Q: The target is a type II toxin-antitoxin system toxin of the RelE/ParE family, from Jiella: MSRLHFTPAADRDLAAIYIYSYARFGQAQADRYVTEIVRRCEAVASGRLPSRDASRYRKGLRSHRTGSHIVFHLDSGRGELLVVRILHSRMRLDDHL
The starting binder is a nanobody, numbered sequentially along its chain: QVQLVESGGGLVQPGGSLRLSCVASGFTFDYFMLNWFRQAPGKEREFVAGVISRTGPAYYADSVKGRFTVSRDDAKNTVYLQMNSLKPEDTGVYYCKRIDYDDPTPLWGQGTQVTVSS

Here is the predicted structure of the unmutated complex.
């Protein structure tokens, strides 16, 4: 069983994504989008999906894409994945990482 | 069996307070989203407030920010909506909704009526 954890910043990112998606696309689409973000995080944590090197931003950082967002995470040891940020792909990532 | 049961609604004067409860049973507190929605007569259900995971922050619709607070008691499998400074426009049926990321089917409670009237 993979262990998936979110930092307080990542939780705030996910909440903001939900609020934005709800306002623009309605409840059903917002539910599906945030569910897919978390599902793909689980898949990365369990090794079912690959991740990319993101160490240019921070030592040990990795990332993967879901929709219009990039999820940044660290291997927290013992097979655990720590989600650090969930940022829109058009953001200036250096300002947020 | 997974269930959500809302309670705590009632009739209250403008400026008053109510605390709603959403009691959850039959699911694990791994990672999930629990949101409050409300529906006034003749209107669509609208988002009010929510919380992500056991330790995640609460988030709010602009219309209730500063007046409503979401909190939770994990030992009781309960999420609360504290509603202060109530206004007539807060009148409606309040529902809690849970999304468990392991089961994407959203689960709705049956709702609790809140009436704000002089």
């Amino acid at each position: 069983m993979s262990r998936l954890h979110f930092t307080p910043a990542a939780d705030r990112d996910l909440a903001a994504i939900y609020i934005y998606s709800y306002a623009r696309f309605g409840q059903a689409q917002a539910d599906r989008y945030v569910t897919e973000i978390v599902r793909r995080c689980e898949a990365v944590a369990s090794g079912r999906l690959p991740s990319r090197d993101a160490s240019r931003y921070r030592k040990g950082l990795r990332s993967h894409r879901t929709g219009s967002h990039i999820v940044f995470h660290l291997d927290s040891g013992r097979g655990e994945l720590l989600v650090v940020r969930i940022l829109h792909s058009r953001m200036r990532l250096d300002d947020h990482l | 069996q997974v269930q959500l049961v809302e309670s705590g609604g009632g009739l209250v004067q403008p400026g008053g307070s109510l605390r709603l409860s959403c009691v959850a049973s039959g699911f694990t507190f791994d990672y999930f989203m629990l949101n409050w929605f409300r529906q006034a007569p003749g209107k669509e259900r609208e988002f009010v407030a929510g919380v992500i995971s056991r330790t995640g922050p609460a988030y709010y619709a602009d219309s209730v920010k500063g007046r409503f607070t979401v909190s939770r008691d994990d030992a009781k499998n309960t999420v609360y909506l504290q509603m202060n400074s109530l206004k007539p426009e807060d009148t409606g049926v309040y529902y809690c909704k849970r999304i468990d990321y392991d089961d994407p089917t959203p689960l709705w409670g049956q709702g609790t009526q809140v009436t704000v009237s002089s």
Which part of the target does it address, and what kind of evidence is available?

A: The site is mostly helical, running from the target's Pro8 to Tyr22 and from Gln27 to Glu42, with strand residues Leu4 to Phe6 and loop residue Thr7 alongside. It mixes greasy side chains (Leu14, Ala15, Ile19, Val34, Val38) with tyrosines and acids (Asp11, Asp31, Glu42). Every structure and binding effect discussed here is computed, not measured.

Q: Take the mutant Y31W/I99T/Y101F. In the baseline, CDR1 Tyr31 packs on the target's Phe6, while in CDR3 Ile99 packs on Asp31 and Tyr101 on Val34, Thr35 and Val38. What happens?

A: The modelled interface deteriorates. Trp31 still covers Phe6, but Thr99 only grazes Asp31 and Thr35, and Phe101 keeps Val38 alone. The smaller Thr99 probably offers less contact surface, though the three substitutions can't be separated. The baseline stays.

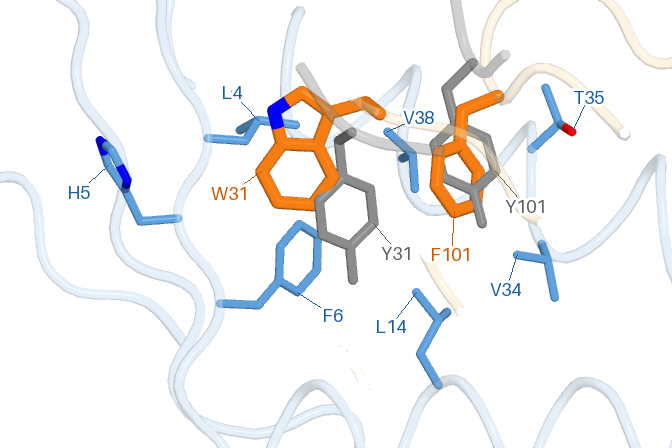
Y31W and Y101F beside target residues Phe6, Val34, Thr35 and Val38, with the old side chains gray, the new ones orange and the target's blue. In every panel, a dashed line is a polar contact in that particular model; a bond that most other predictions lack is treated as absent in the text.

Q: Next, Y31L/K97L/P104V. Tyr31 packs on Phe6; CDR3 Lys97 hydrogen-bonds to the target's Tyr18 and forms a salt bridge with Asp31; Pro104 lightly contacts Thr35 and Arg39.

A: This mutant is strongly disfavored by the calculation, and the baseline is kept. The predicted complex is too uncertain for its new contacts to be read. A likely factor is charge: leucine cannot pair with Asp31 as lysine does.

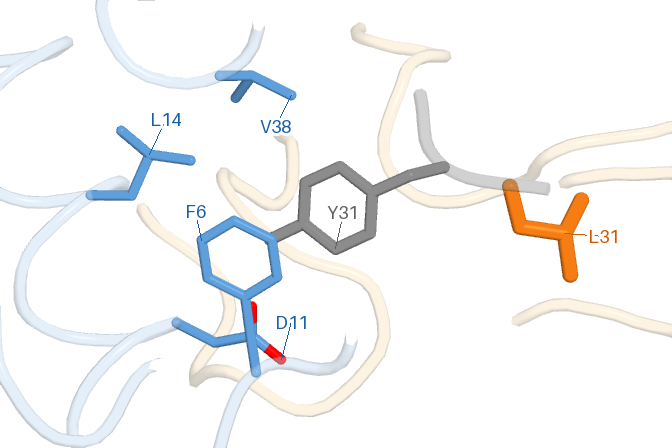
Y31L laid onto the earlier design's pose, near target residues Phe6, Asp11, Leu14 and Val38.

Q: What about Y31I/M33V, both in CDR1? Tyr31 packs on Phe6, and Met33 on Tyr18 and Val34.

A: It is predicted to be highly deleterious, so neither substitution is carried forward. Ile31 leaves Phe6 and makes only slight contact with Ser2, Val38 and Glu42; Val33 just grazes Val34. Tyr101 gains Glu42. Both new side chains are smaller, which may leave the surface less well covered.

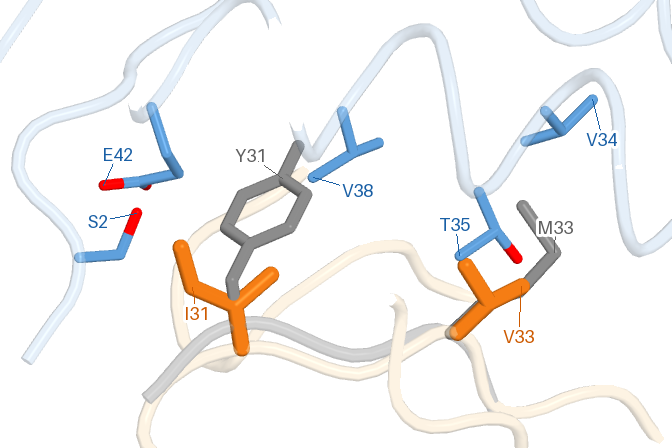
Y31I and M33V, with the old binder laid onto the new pose, near target residues Ser2, Val34, Val38 and Glu42.

Q: Now I52F/R54Q in CDR2. Ile52 packs on the target's Leu14 and Ala15, and Arg54 has no steady contact.

A: The modelled interface improves, and both substitutions enter the baseline. Phe52 stays on Leu14 and Ala15, Gln54 still touches nothing steadily, and framework Phe47 adds Ile19. A larger aromatic ring plausibly suits this nonpolar patch, but R54Q came along with it.

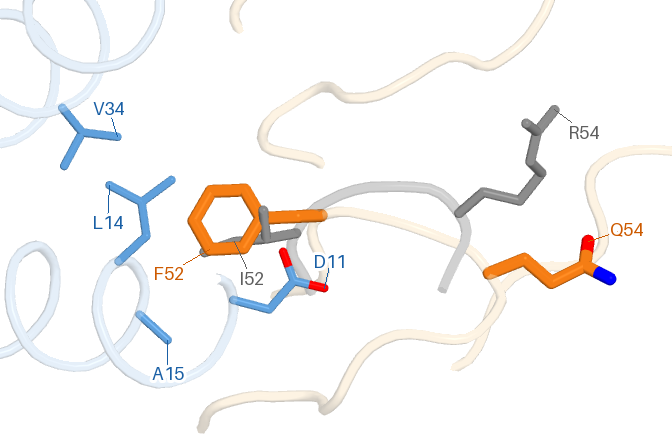
I52F and R54Q beside target residues Asp11, Leu14, Ala15 and Val34.

Q: From that baseline, try F52T/K97E/I99V. Phe52 packs on Leu14 and Ala15, Lys97 forms a salt bridge with Asp31, and Ile99 packs on Asp31.

A: The mutant is expected to hurt binding badly, and the baseline is unchanged. No reliable contacts can be read from the model. Glu97 would place a negative charge where lysine met the target's acidic Asp31, a probable source of repulsion.

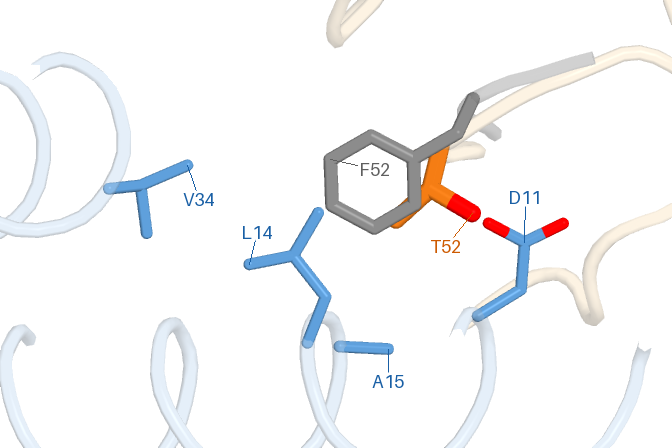
F52T near target residues Asp11, Leu14 and Ala15.

Q: And F52G/S53N/Y101H? Phe52 packs on Leu14 and Ala15, CDR2 Ser53 lightly contacts Asp11, and Tyr101 packs on Thr35 and Val38.

A: The calculation disfavors it heavily, and the baseline stands. There are gains: Asn53 hydrogen-bonds to Asp11, as does the backbone of Gly56; His101 packs on Val38 and Glu42 and hydrogen-bonds to Glu42; Ile99 reaches Tyr18. Gly52, however, has no side chain with which to cover Leu14 and Ala15, and the new polar contacts apparently do not compensate.

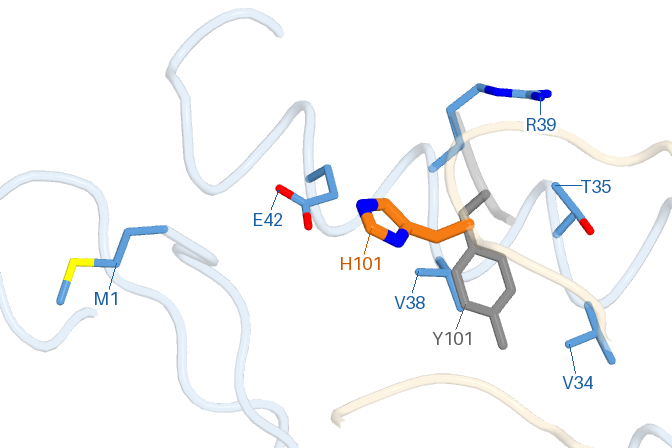
Y101H beside target residues Thr35, Val38 and Glu42.

Q: Consider Y31L/K97I. Tyr31 now packs on Phe6 and Leu14 and hydrogen-bonds to Asp11, while Lys97 keeps its salt bridge with Asp31.

A: A large predicted loss follows, so the baseline remains. The model is again too uncertain to show where the new side chains settle. Neither leucine nor isoleucine can replace the polar interactions of the residues removed, which may explain the result.

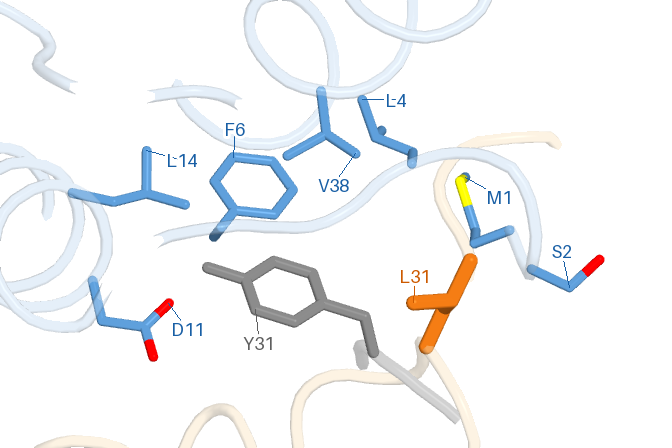
Y31L laid onto the earlier design's pose, near target residues Phe6, Asp11 and Leu14.

Q: How does N35W/F52V/G56V fare? CDR1 Asn35 lightly contacts Tyr18, Phe52 packs on Leu14 and Ala15, and CDR2 Gly56 lightly contacts Asp11.

A: It is predicted to be severely deleterious, and nothing is carried forward. The contacts cannot be read with confidence. Val52 is nonpolar but much smaller than phenylalanine, and Trp35 is far bulkier than asparagine; either change could contribute.

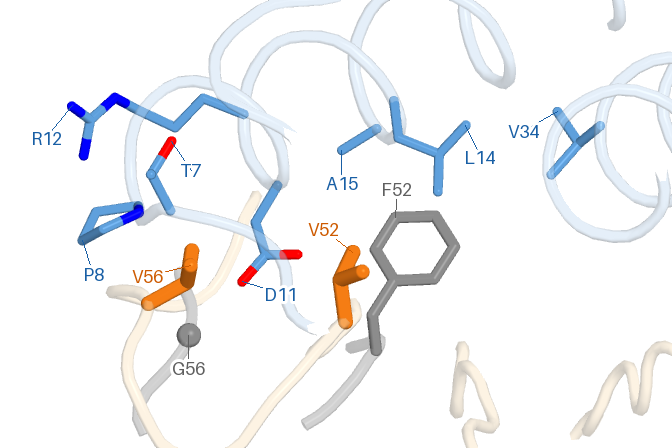
F52V and G56V near target residues Asp11, Leu14 and Ala15.

Q: Then P57V/D102S/T105D. CDR2 Pro57 packs on Asp11 and Arg12; Asp102 and Thr105, both in CDR3, have no steady target contact.

A: This one is favored by the calculation, and all three substitutions join the baseline. Val57 holds Asp11 and Arg12 and adds Pro8. Phe52 gains Asp11, Thr55 gains Pro8, and the backbone of Arg45 hydrogen-bonds to Tyr22, while Phe47 loses Tyr18. Ser102 and Asp105 still touch nothing steadily. The broader nonpolar contact at 57 may help, but no mutant isolates it.

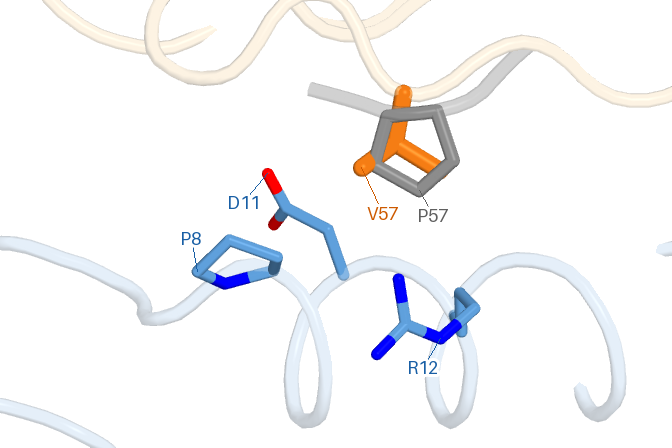
P57V beside target residues Pro8, Asp11 and Arg12.

Q: With those in place, F29Y/Y101L. CDR1 Phe29 only brushes Met1. Tyr101 packs on Met1, Val38, Arg39 and Glu42, and its backbone hydrogen-bonds to Arg39.

A: The change is predicted to be neutral, so the baseline is retained. Tyr29 has no steady contact; Leu101 keeps Val38, Arg39 and Glu42 but loses Met1 and the backbone hydrogen bond. Phe37 gains Tyr18 as Phe47 gives up its backbone hydrogen bond to Tyr22. Leucine's nonpolar side chain perhaps preserves enough of the packing.

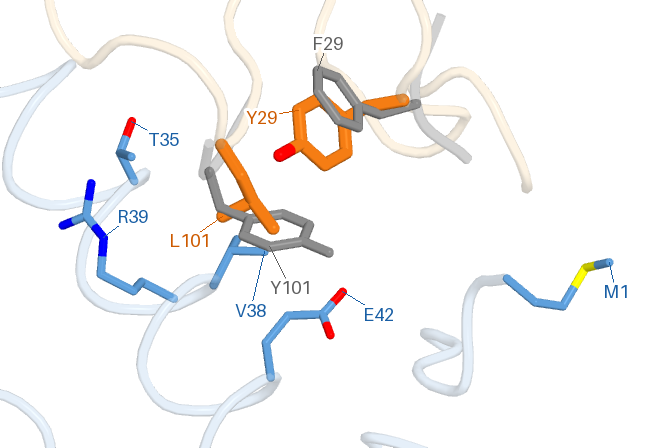
F29Y and Y101L near target residues Met1, Val38, Arg39 and Glu42.

Q: Next, M33L/D100K/Y101T. Met33 packs on Tyr18, CDR3 Asp100 lightly contacts Thr35, and Tyr101 makes the contacts just described.

A: It is expected to hurt, and the baseline holds. Leu33 still packs on Tyr18, Lys100 has no steady contact, and Thr101 keeps Val38 and the backbone hydrogen bond to Arg39. Asn35 and Phe47 gain Tyr18, but Tyr31 loses its hydrogen bond to Asp11, Arg45 its backbone bond to Tyr22, and Phe52 its contact with Asp11. Those losses may outweigh the gains.

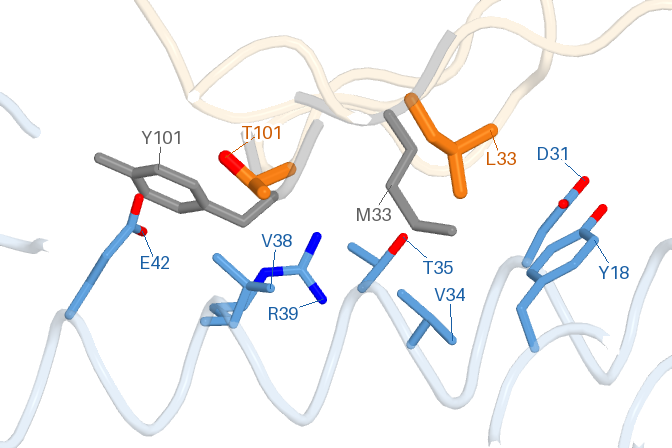
M33L and Y101T near target residues Tyr18, Val38, Arg39 and Glu42.

Q: Now three CDR2 substitutions, F52Y/Q54S/Y59V. Phe52 packs on Asp11, Leu14 and Ala15; Gln54 hydrogen-bonds to the backbone of Leu4; Tyr59 packs on Ala15 and Ile19.

A: The modelled interface deteriorates sharply, leaving the baseline as it was. Tyr52 keeps only Ala15, Ser54 makes no steady contact, and Val59 retains both of its partners. Tyr31 also loses Phe6, Asp11 and Val38. The added hydroxyl at 52 may sit poorly against a greasy patch, while Ser54 is probably too short to replace glutamine.

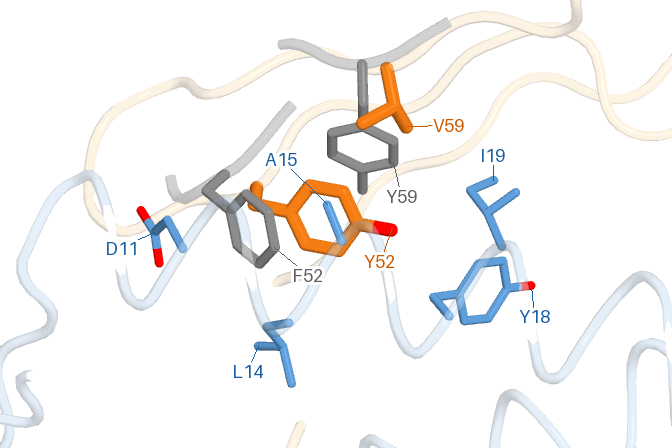
F52Y and Y59V beside target residues Asp11, Leu14, Ala15 and Ile19.

Q: What of D30K/I99R/Y101T? CDR1 Asp30 packs on Met1, Ile99 on Tyr18 and Asp31, and Tyr101 on Met1, Val38, Arg39 and Glu42, with its backbone bond to Arg39.

A: It is strongly disfavored, and the baseline does not move. Yet Arg99 forms a salt bridge with Asp31 and a hydrogen bond to Thr35, Thr101 packs on Val38 and Glu42 and hydrogen-bonds to Glu42, and Phe47 gains Tyr18. Lys30 loses Met1. These contacts do not explain so large a drop.

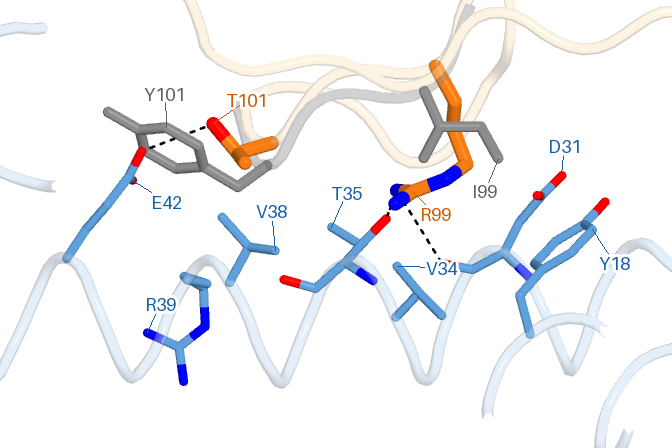
I99R and Y101T beside target residues Asp31, Thr35, Val38 and Glu42.

Q: And F29Y/Y59N/K97V? Phe29 brushes Met1, Tyr59 packs on Ala15 and Ile19, and Lys97 hydrogen-bonds to Tyr18 and pairs with Asp31.

A: The prediction is a large loss, and the baseline stays. The new contacts are not reliably modelled. Val97 removes the positive charge facing Asp31, and Asn59 is smaller and more polar than its nonpolar neighbors favor, so both are suspects.

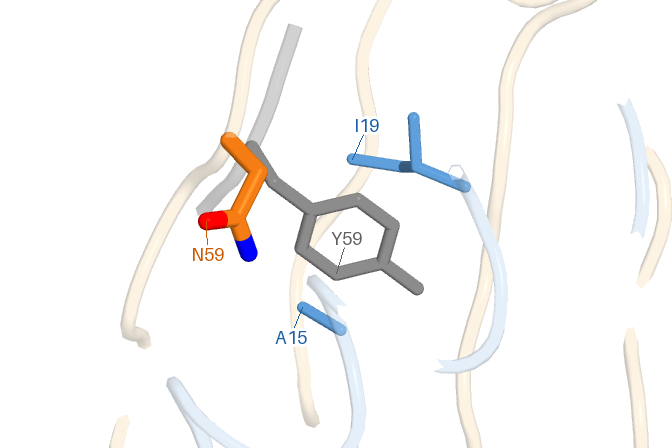
Y59N near target residues Ala15 and Ile19.

Q: Try D30F/Y31V/V57Q. Asp30 packs on Met1; Tyr31 packs on Phe6, Asp11, Leu14 and Val38 and hydrogen-bonds to Asp11; Val57 packs on Pro8, Asp11 and Arg12.

A: It is predicted to be markedly deleterious, so the baseline is kept. Phe30 moves to Ser2, Val31 has no steady contact, and Gln57 keeps only Asp11. Thr55 loses Pro8 and Tyr101 loses Met1. Valine is probably too small to do tyrosine's work at 31.

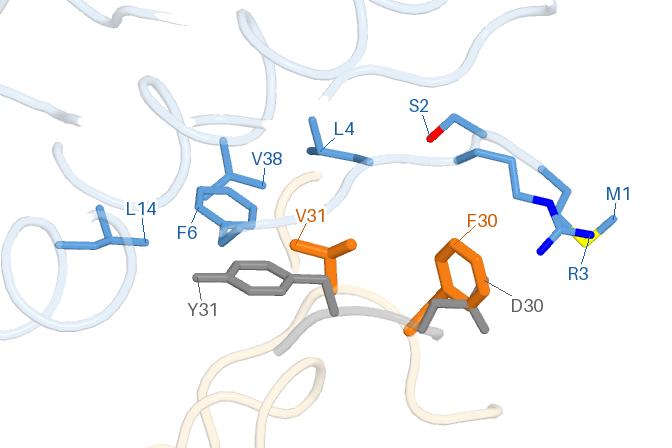
D30F and Y31V near target residues Met1, Ser2, Phe6, Leu14 and Val38.

Q: How about N35L/F52I? Asn35 lightly contacts Tyr18, and Phe52 packs on Asp11, Leu14 and Ala15.

A: The calculation puts it below the baseline, which is unchanged. Leu35 packs more firmly on Tyr18, and Gln54 hydrogen-bonds to the backbone of Phe6, but Ile52 loses Ala15. The smaller, non-aromatic side chain at 52 may account for some of the deficit.

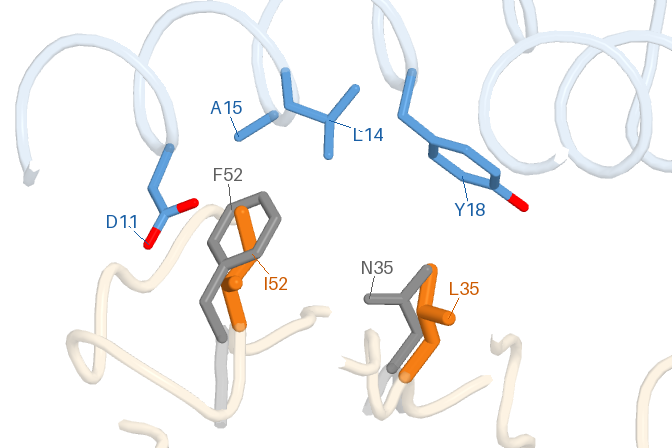
N35L and F52I beside target residues Asp11, Leu14, Ala15 and Tyr18.

Q: Now I99L/D100I/Y101T, all in CDR3. Ile99 packs on Tyr18 and Asp31, Asp100 lightly contacts Thr35, and Tyr101 packs on Met1, Val38, Arg39 and Glu42, with a backbone bond to Arg39.

A: The mutant is predicted to be beneficial, and all three substitutions are carried forward. Leu99 keeps Asp31, Ile100 still grazes Thr35, and Thr101 packs on Val38 and Glu42 and hydrogen-bonds to Glu42. Phe32 now packs on Val34, Thr35 and Val38, while Tyr31 loses Phe6, Asp11 and Val38. Phe32's new nonpolar packing may offset that loss.

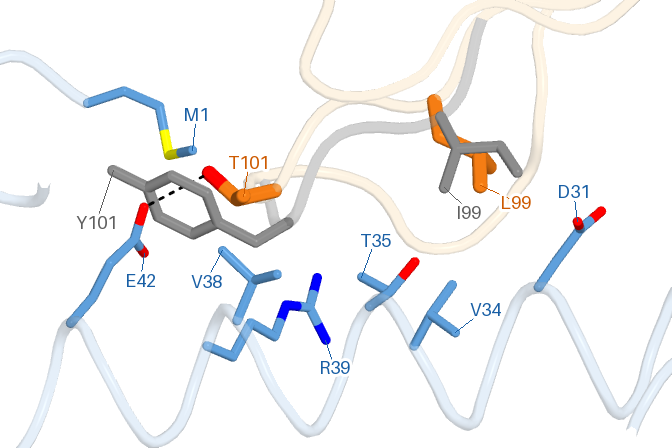
I99L and Y101T near target residues Asp31, Val38, Arg39 and Glu42.

Q: Which design is the overall best, then?

A: The one carrying I52F/R54Q, P57V/D102S/T105D and I99L/D100I/Y101T, predicted to be far better than the start: QVQLVESGGGLVQPGGSLRLSCVASGFTFDYFMLNWFRQAPGKEREFVAGVFSQTGVAYYADSVKGRFTVSRDDAKNTVYLQMNSLKPEDTGVYYCKRLITSDPDPLWGQGTQVTVSS

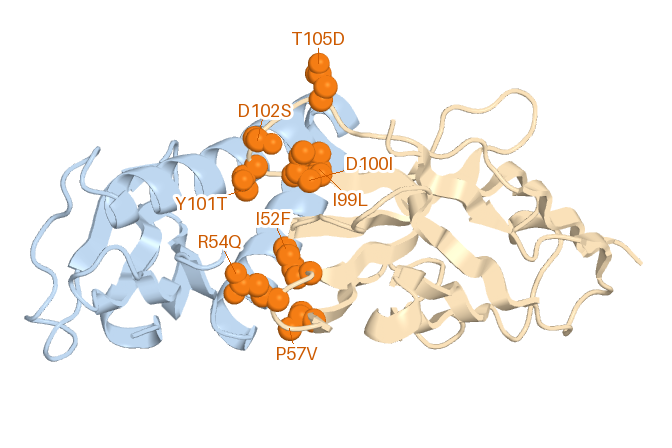
The whole final complex, with the target pale blue, the binder pale orange and the side chains that differ from the start as orange spheres.

Q: What does this target want from a binder?

A: The predictions favor a positive charge at 97, facing Asp31: every mutant that replaces Lys97 with a nonpolar or acidic residue falls far behind, though always with other changes. At 52 they favor a large, nonpolar aromatic over Leu14 and Ala15; Thr, Gly, Val, Tyr and Ile all appear in losing combinations. Near Asp11, Val57 looks suitable, and Gln54 can reach the strand backbone.

Position 99 seems to prefer a sizeable nonpolar residue, since Leu appears in a gain and Thr, Val and Arg in losses. Position 101 depends on its surroundings: Thr occurs in both losing and winning mutants, and Leu in a neutral one. Tyr59 on Ala15 and Ile19, and Met33 and Asn35 near Tyr18, are best left alone for now, as no mutant changing them gains. Tyr31 is less clear: its replacements all accompany losses, yet the final design gets by without its earlier contacts.

What to avoid is losing the charge at 97, shrinking or adding polarity at 52, and assuming that one new hydrogen bond or salt bridge will pay for lost packing. Since every mutant combines substitutions, these remain leanings rather than isolated effects.